A minibinder against a bacterial SCP domain

The target was a bacterial SCP domain-containing protein, represented here by what may be a single domain of it. The site spanned several loops, the neighbouring helices and a short stretch of strand, and the binder was a helical minibinder of 90 residues.

Target sequence: MLDLTNAARAQGRTCGATAYAAAPALTLNTQLGQAAQGHAADMAAQNYFSHTSKDGRTAGQRIAAAGYAYRTWGENIIAGQPTAQAAVDGWLKSEGHCKNIMNPNFRELGVGYAYKSGTEFGHYWVQNLGTR

Starting binder sequence: QEYLELFKKFSSNSNDKKVVEFVKKVIEELIEKAGISKEELFKIFEKILKESGDIHDALMEFLLEIKKRYKKAKKLIKKLVKQFLKLISQ

Here is the predicted structure of the unmutated complex.
């Protein structure tokens, strides 16, 4: 996920009508990763798809609860994609997700992935982006 | 019409346009095959889209919400989910 996200950021691209220059490479952050993994697992375990978790928290609240003192944050979620490449490609096709990936203000990345057979989508991916 | 306004801001991205057309198909099939009112379907979708801000996320959440509210639509929703996942994998 990190290398695929950074490959996308390494070249300029257009998200909808907005042109973005190449953005600096992201680095992994454990606290963003804990928030992302917790949400992926929750969506898989409870068979739902939303930025708002079942306990009512937003992505920012989950990130703060993990101890990440964000200045800014972003979250991309996608389900049903069986590989990290398919998840990133799917995000880049959406204007909103593409803008999150290309935002030059984000410096750090956390990744979450869960699989559960019998859920509607099977595969659940979470990408939390942040800067402190 | 106000329903057309929901989709207006997703016209600048060809992938978003594809998803808008699929949302129209989803709503049409839910009306025809599950007998759910058009007005109710748009009301539910509009609320989800406003909160999500992304047409892809909104459709995924919408399909699960309809499955939850309308048990007779369960098989149709399962089919529509498979079609959507195929659409976004191209």
């Amino acid at each position: 996920m990190l290398d695929l996200t950074n490959a996308a950021r390494a070249q300029g691209r257009t998200c909808g009508a907005t042109a973005y220059a190449a953005a600096p490479a992201l680095t992994l952050n454990t606290q963003l990763g804990q928030a992302a993994q917790g949400h992926a697992a929750d969506m898989a375990a409870q068979n739902y798809f939303s930025h708002t978790s079942k306990d009512g928290r937003t992505a920012g609240q989950r990130i703060a609860a993990a101890g990440y003192a964000y200045r800014t944050w972003g979250e991309n979620i996608i389900a049903g994609q069986p590989t990290a490449q398919a998840a990133v490609d799917g995000w880049l096709k959406s204007e909103g997700h593409c803008k999150n990936i290309m935002n030059p203000n984000f410096r750090e990345l956390g990744v979450g992935y869960a699989y559960k057979s019998g859920t509607e989508f099977g595969h659940y991916w979470v990408q939390n982006l942040g800067t402190r | 019409q106000e329903y057309l306004e929901l989709f207006k801001k997703f016209s600048s991205n060809s992938n978003d346009k594809k998803v808008v057309e699929f949302v129209k198909k989803v709503i049409e099939e839910l009306i025809e095959k599950a007998g759910i009112s058009k007005e109710e379907l748009f009301k539910i979708f509009e609320k989800i889209l406003k909160e999500s801000g992304d047409i892809h996320d909104a459709l995924m959440e919408f399909l699960l919400e309809i499955k939850k509210r309308y048990k007779k639509a369960k098989k149709l929703i399962k089919k529509l989910v498979k079609q959507f996942l195929k659409l976004i994998s191209q």

On the target, Y48, F49, I78, A79 and F121 formed a largely hydrophobic patch, bordered by N47 and the acidic E120. A more polar region comprised H51, K93, S94, E95 and H97. The binder lay across both with helices 4 and 5, while the start of its helix 2 sat near target K93.

All structures and outcomes here were computed, and none was confirmed by experiment. Each round edited the running best and was compared with it, and edits always refer to the binder.

Round 1. N13S left predicted affinity about the same. In the loop before helix 2, the asparagine had hydrogen-bonded to the backbone of target K93, whereas the shorter serine only grazed target G16 and K93. That bond seemed to contribute little on its own, and N13 stayed.

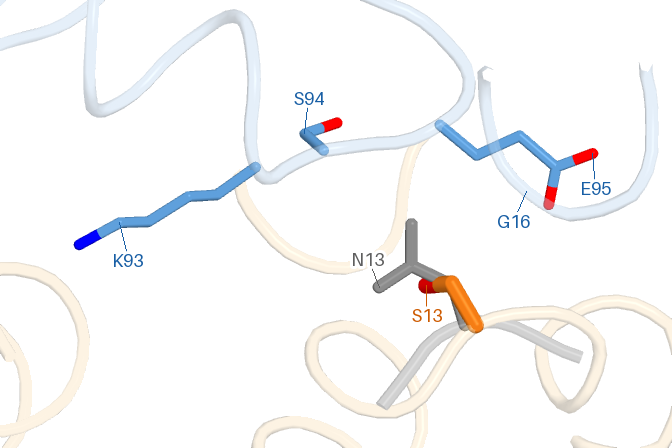
N13S near target G16, K93, S94 and E95, with the old side chain in gray, the new one in orange and target residues in blue. The close-ups each come from a single predicted structure, whose polar contacts are dashed; the description keeps to bonds found in a majority of the models.

Round 2. Q90N ranked level with the running best and was not kept. The binder's last residue hydrogen-bonded to target K93 through its own backbone both before and after, so the side chain's length probably mattered little.

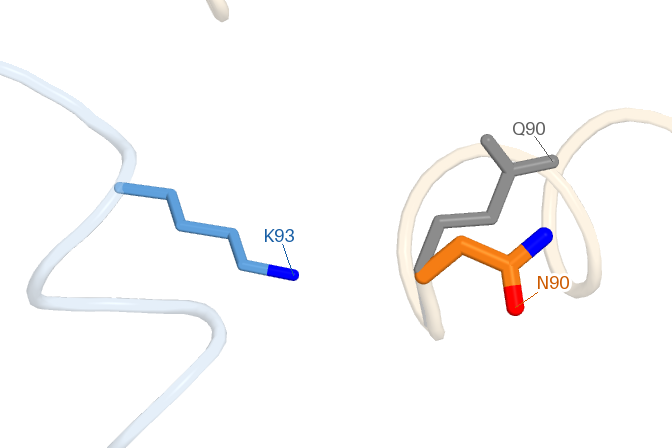
Q90N beside target K93.

Round 3. With N15S, the design was neither a better nor a poorer predicted binder. At the start of helix 2, serine rested against target K93 as asparagine had, and added a hydrogen bond to its backbone. The extra bond brought no evident benefit, and N15 was retained.

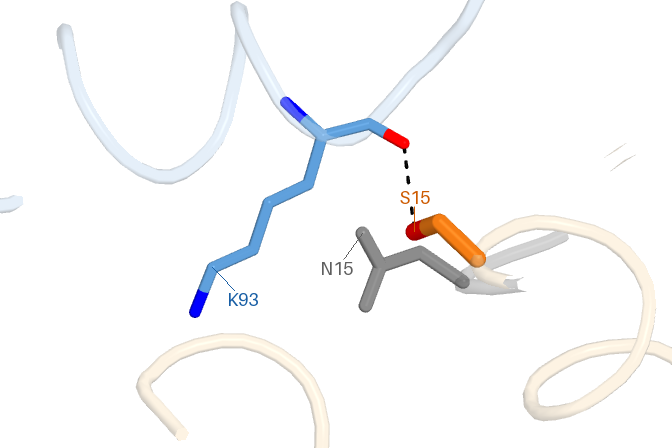
N15S next to target K93.

Round 4. D16K scored below the running best and was dropped. The helix 2 aspartate had sat close to target E95, a like charge, so lysine might have looked complementary. Yet the variant could not be placed reliably on the target, and the original contacts did not explain why.

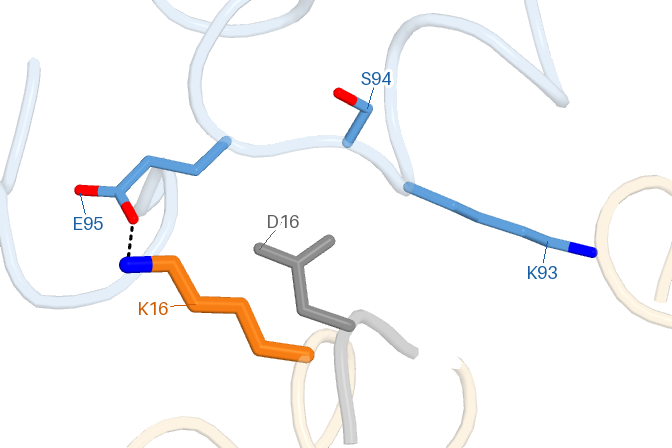
D16K with target K93, S94 and E95.

Round 5. N15Q made no real difference to predicted affinity. Glutamine carries the same amide one carbon further out, and it leaned on target K93 much as asparagine did. Extra reach apparently offered nothing here, so the edit was set aside.

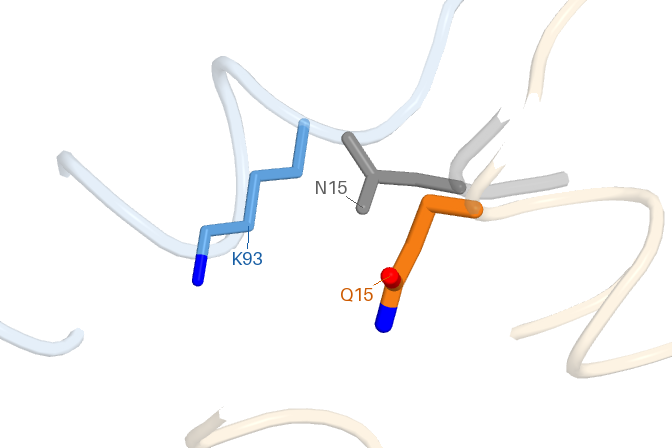
N15Q alongside target K93.

Round 6. D54A gave a poorer predicted binder and was discarded. From the loop before helix 4, the aspartate had hydrogen-bonded to target S94 and lain against target H97. Alanine cannot make that side-chain bond, and no dependable binding mode emerged, suggesting that the carboxylate helped locate the binder.

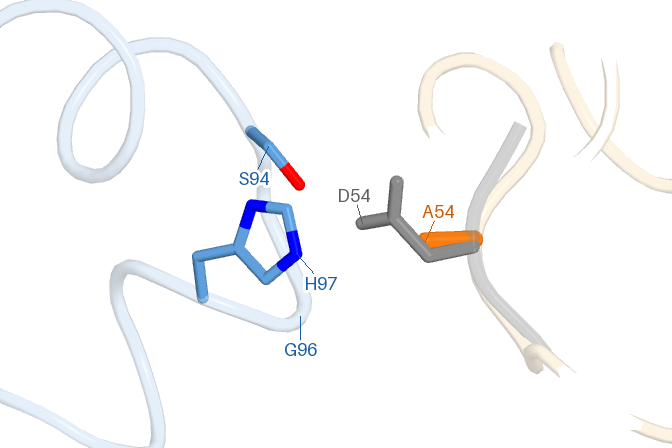
D54A, with the variant laid onto the earlier design's pose, near target S94, G96 and H97.

Round 7. I77V ranked about the same and was not adopted. Binder I77, in helix 5, only brushed target E120, as did the valine. Removing a carbon from so peripheral a side chain seemed immaterial.

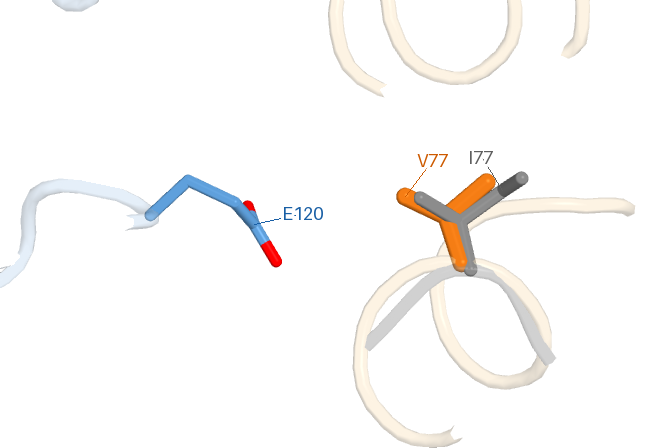
Binder edit I77V near target E120.

Round 8. Predicted affinity was essentially unchanged by I88V. Near the end of helix 5, isoleucine had made glancing contact with target Q81 and K93. The valine hydrogen-bonded to target K93, but through its backbone, which required no particular side chain. I88 remained.

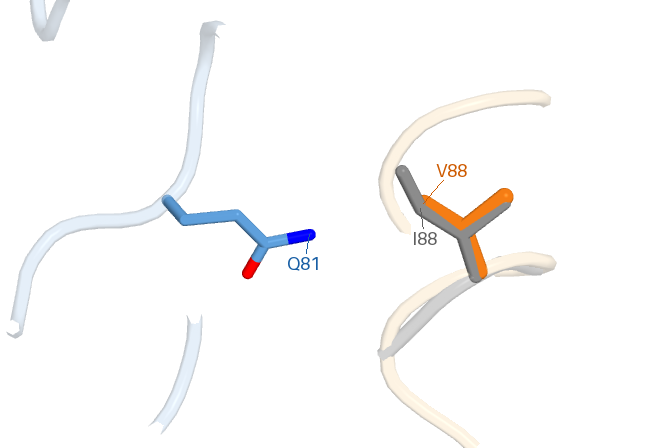
I88V beside target Q81.

Round 9. K67R/S89T scored on a par with the running best, and the pair was not kept. In helix 4, arginine preserved the lysine's salt bridge to target E120 but not its packing against that residue. In helix 5, serine had skimmed target K93, and threonine skimmed both K93 and Q81. This round alone could not separate two neutral edits from two that cancelled.

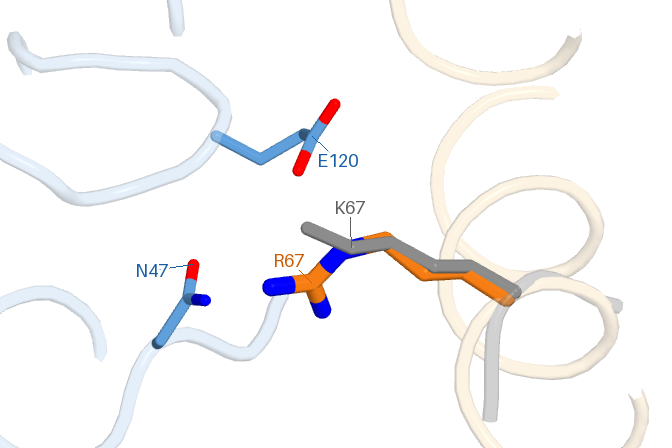
K67R with target N47 and E120.

Round 10. D57M/K78E ranked far lower and was rejected. Binder D57, in helix 4, had hydrogen-bonded to target H51 and H97 while resting on target F49, and methionine could not replace those polar bonds. Binder K78, in helix 5, had been just within reach of target E120, where a glutamate would add a like charge. The complex no longer had a convincing arrangement. Losing the histidine bonds seemed the likelier cause, although neither edit was tested alone.

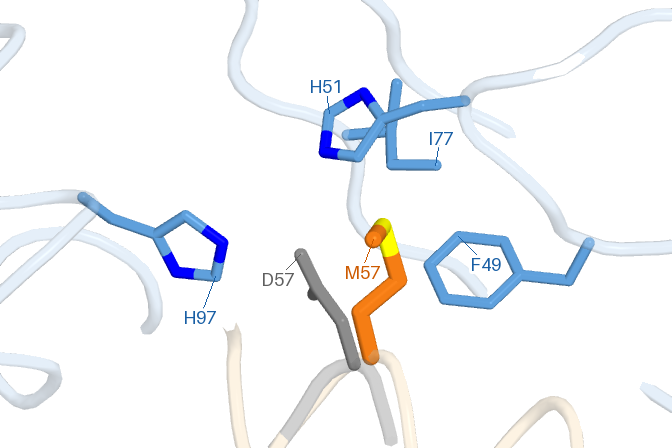
D57M among target F49, H51, I77 and H97.

Round 11. D16M lowered predicted affinity and was not retained. Methionine removed the like-charge pairing with target E95, but, as with lysine, the binder's position became uncertain. Aspartate often stabilizes the first turn of a helix, so D16 may have served the binder's own shape, something its target contacts would not reveal.

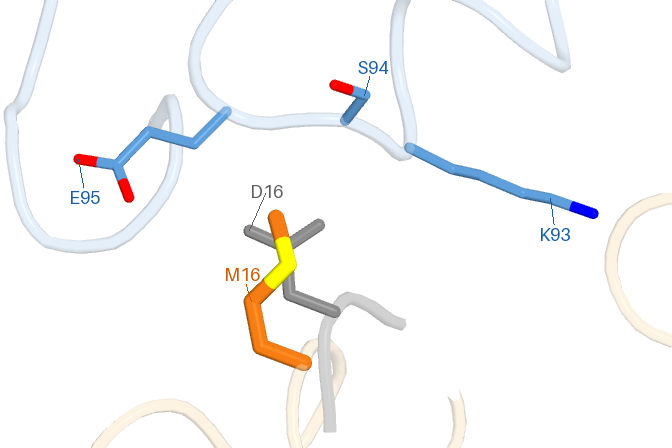
D16M near target K93, S94 and E95.

Round 12. K67R alone scored above the running best and took its place. Like the lysine, the arginine both packed against target E120 and formed a salt bridge with it. The contacts therefore did not explain the gain, though the broad guanidinium group can engage a carboxylate with two hydrogen bonds. The result suggested that S89T had offset this benefit in round 9.

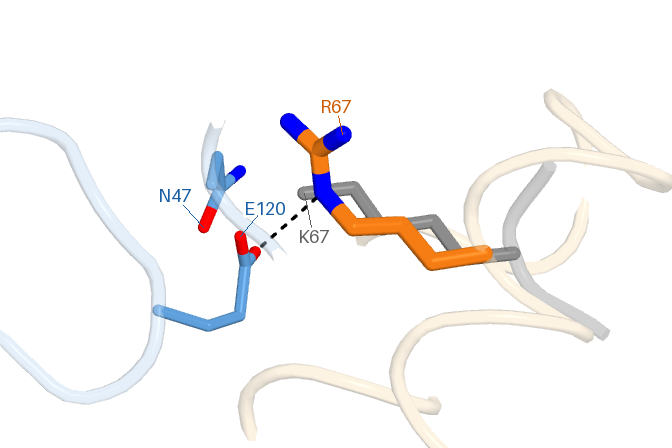
K67R beside target N47 and E120.

Round 13. L85F was a poorer predicted binder, so the leucine stayed. In helix 5, both side chains lay against target G80 and F121, and binder N13 gained a contact with target E95 in the variant. No lost contact accounted for the drop, but the rigid ring may have fitted less comfortably against the target backbone at G80.

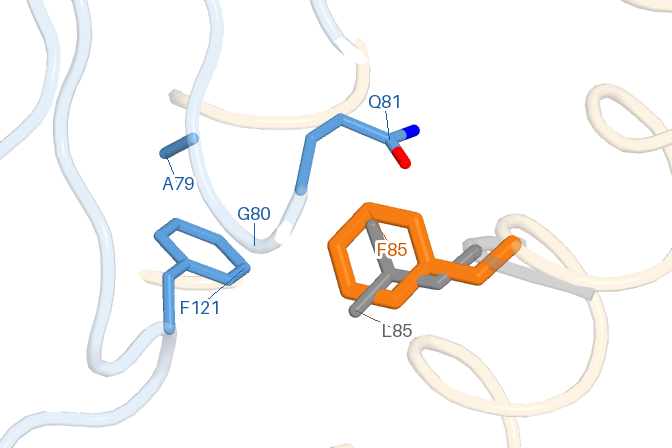
L85F against target A79, G80, Q81 and F121.

Round 14. Predicted affinity was higher with I31A/M60F, and both edits were carried forward. Position 31, in helix 2, had no consistent contact with the target as either residue. In helix 4, methionine had covered target F49, A79 and F121, and phenylalanine kept all three while also reaching target I78. An aromatic ring plausibly filled this hydrophobic patch more fully, but an indirect contribution from I31A could not be excluded.

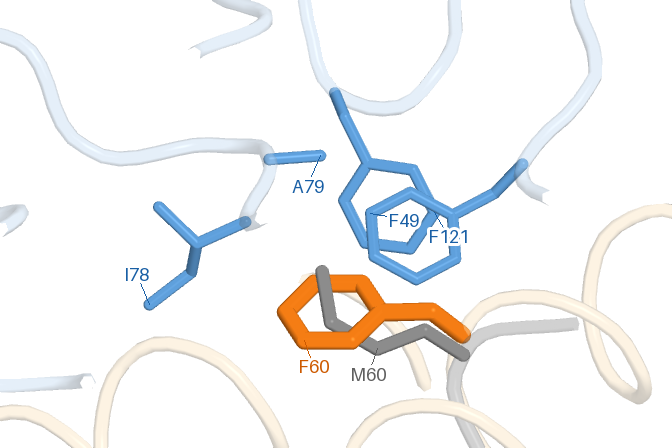
M60F among target F49, I78, A79 and F121.

Round 15. L64V ranked higher and became the running best. One turn along helix 4 from binder F60, leucine had touched target Y48, E120 and F121, whereas valine touched target N47 and E120. Binder K68 gained hydrogen bonds to the backbone of target Q46 and N47, while binder V81 lost contact with target E120 and binder L85 with target F121. The smaller side chain may have let helix 4 settle toward target N47, trading some packing for polar bonds.

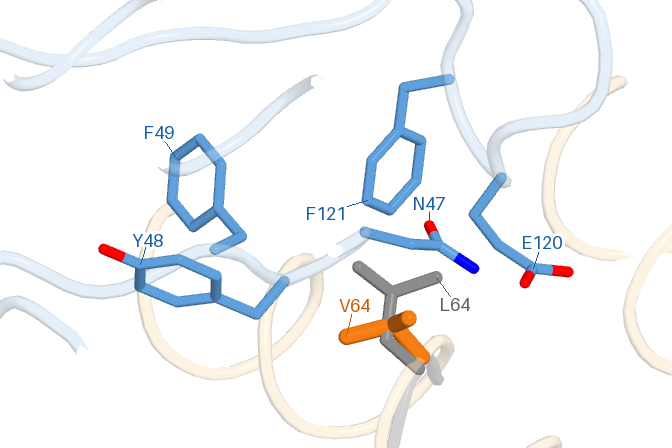
L64V with target N47, Y48, F49, E120 and F121.

Round 16. N15G/D16E scored below the running best and was dropped. Glycine gave up the packing of binder N15 on target K93, and the longer glutamate still sat near the like-charged target E95. Binder S12 lost a hydrogen bond it had been making to E95, and binder V64 exchanged target N47 for F121. Either edit could have unsettled the start of helix 2.

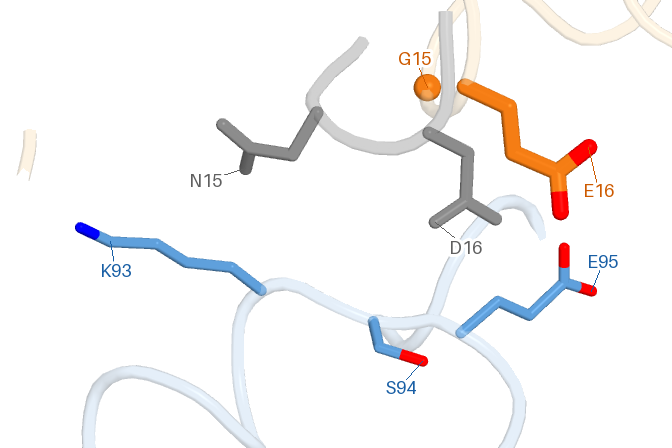
N15G/D16E near target K93, S94 and E95.

Round 17. D16E/D57E had much lower predicted affinity, and neither edit was kept. Binder E16 gained a hydrogen bond to the backbone of target E95 but remained near its charge. Binder E57 kept the aspartate's contact with target F49 and its bonds to target H51 and H97, and now also packed against both histidines. Elsewhere, binder S12 lost its bond to target E95, binder K68 lost its bond to target Q46, and binder V64 again moved from target N47 to F121. The longer acids may have displaced the binder, though their separate effects were unresolved.

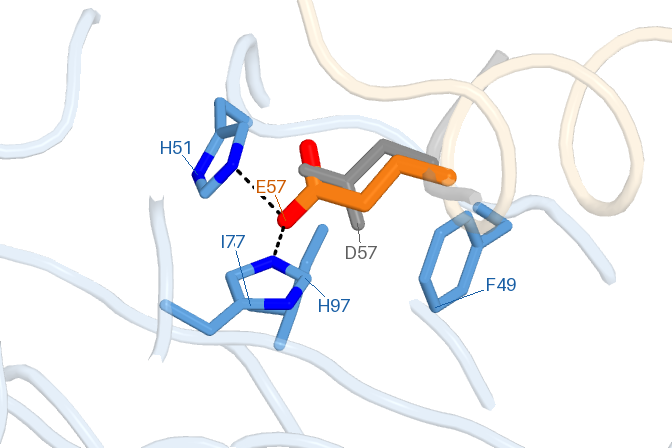
D57E with target F49, H51, I77 and H97.

Round 18. N15T was a better predicted binder and was adopted. Threonine lay against target K93, as asparagine had. Binder S12 exchanged its bond to target E95 for packing on target G16, binder V64 gained contact with target F121, and binder K68 with target N47. Since serine and glutamine had been neutral, albeit in an earlier design, threonine's branched shape may have seated this region better. The local contact itself gave no explanation.

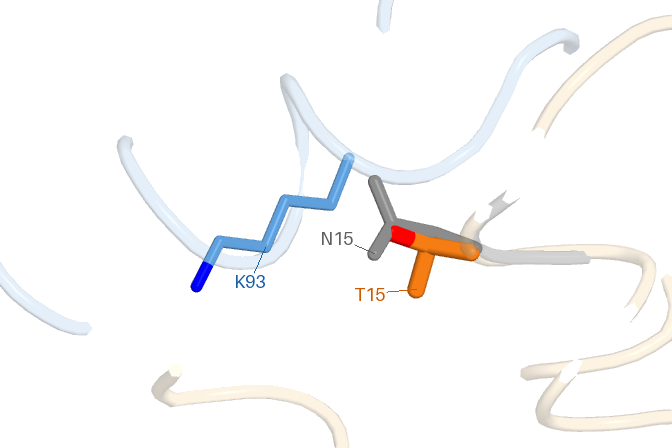
N15T beside target K93.

The best design overall carried N15T/I31A/M60F/L64V/K67R. It ranked far higher than the start, and its interface was predicted with confidence.

Final binder sequence: QEYLELFKKFSSNSTDKKVVEFVKKVIEELAEKAGISKEELFKIFEKILKESGDIHDALFEFLVEIRKRYKKAKKLIKKLVKQFLKLISQ

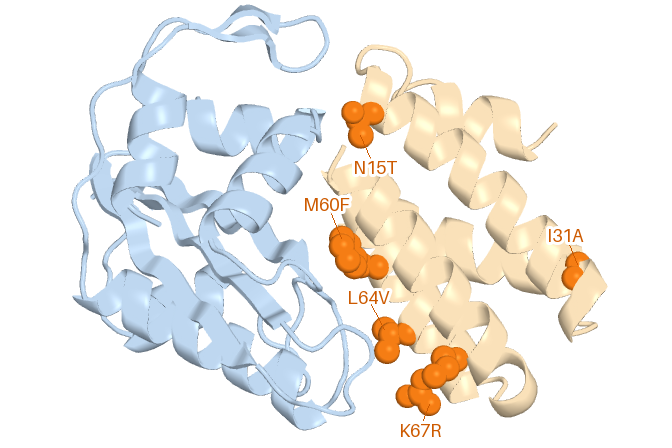
The final complex, with the target in pale blue, the binder in pale orange and side chains that differ from the start as orange spheres.

For this target, the predictions favored an interface carried by helix 4 and the loop before it. Binder D54 supplied a hydrogen bond to target S94, and binder D57 a short acid for target H51 and H97. Phenylalanine at binder position 60, introduced together with I31A, covered target F49, I78, A79 and F121. Beside it, the predictions preferred a compact valine at 64, with binder K68 reaching the backbone of target Q46 and N47, and an arginine at 67 to pair with target E120. At the edges, they favored threonine at binder position 15 against target K93 and leucine at 85 against target G80.

The predictions argued against alanine at binder position 54, phenylalanine at 85, and lysine or methionine in place of binder D16, despite its acidic neighbour on the target. Replacing binder D57 and introducing N15G or D16E also looked risky, though that evidence came only from paired edits. Conservative changes at binder positions 13, 77, 88 and 90 made little predicted difference, and an added hydrogen bond was not by itself a sign of higher predicted affinity.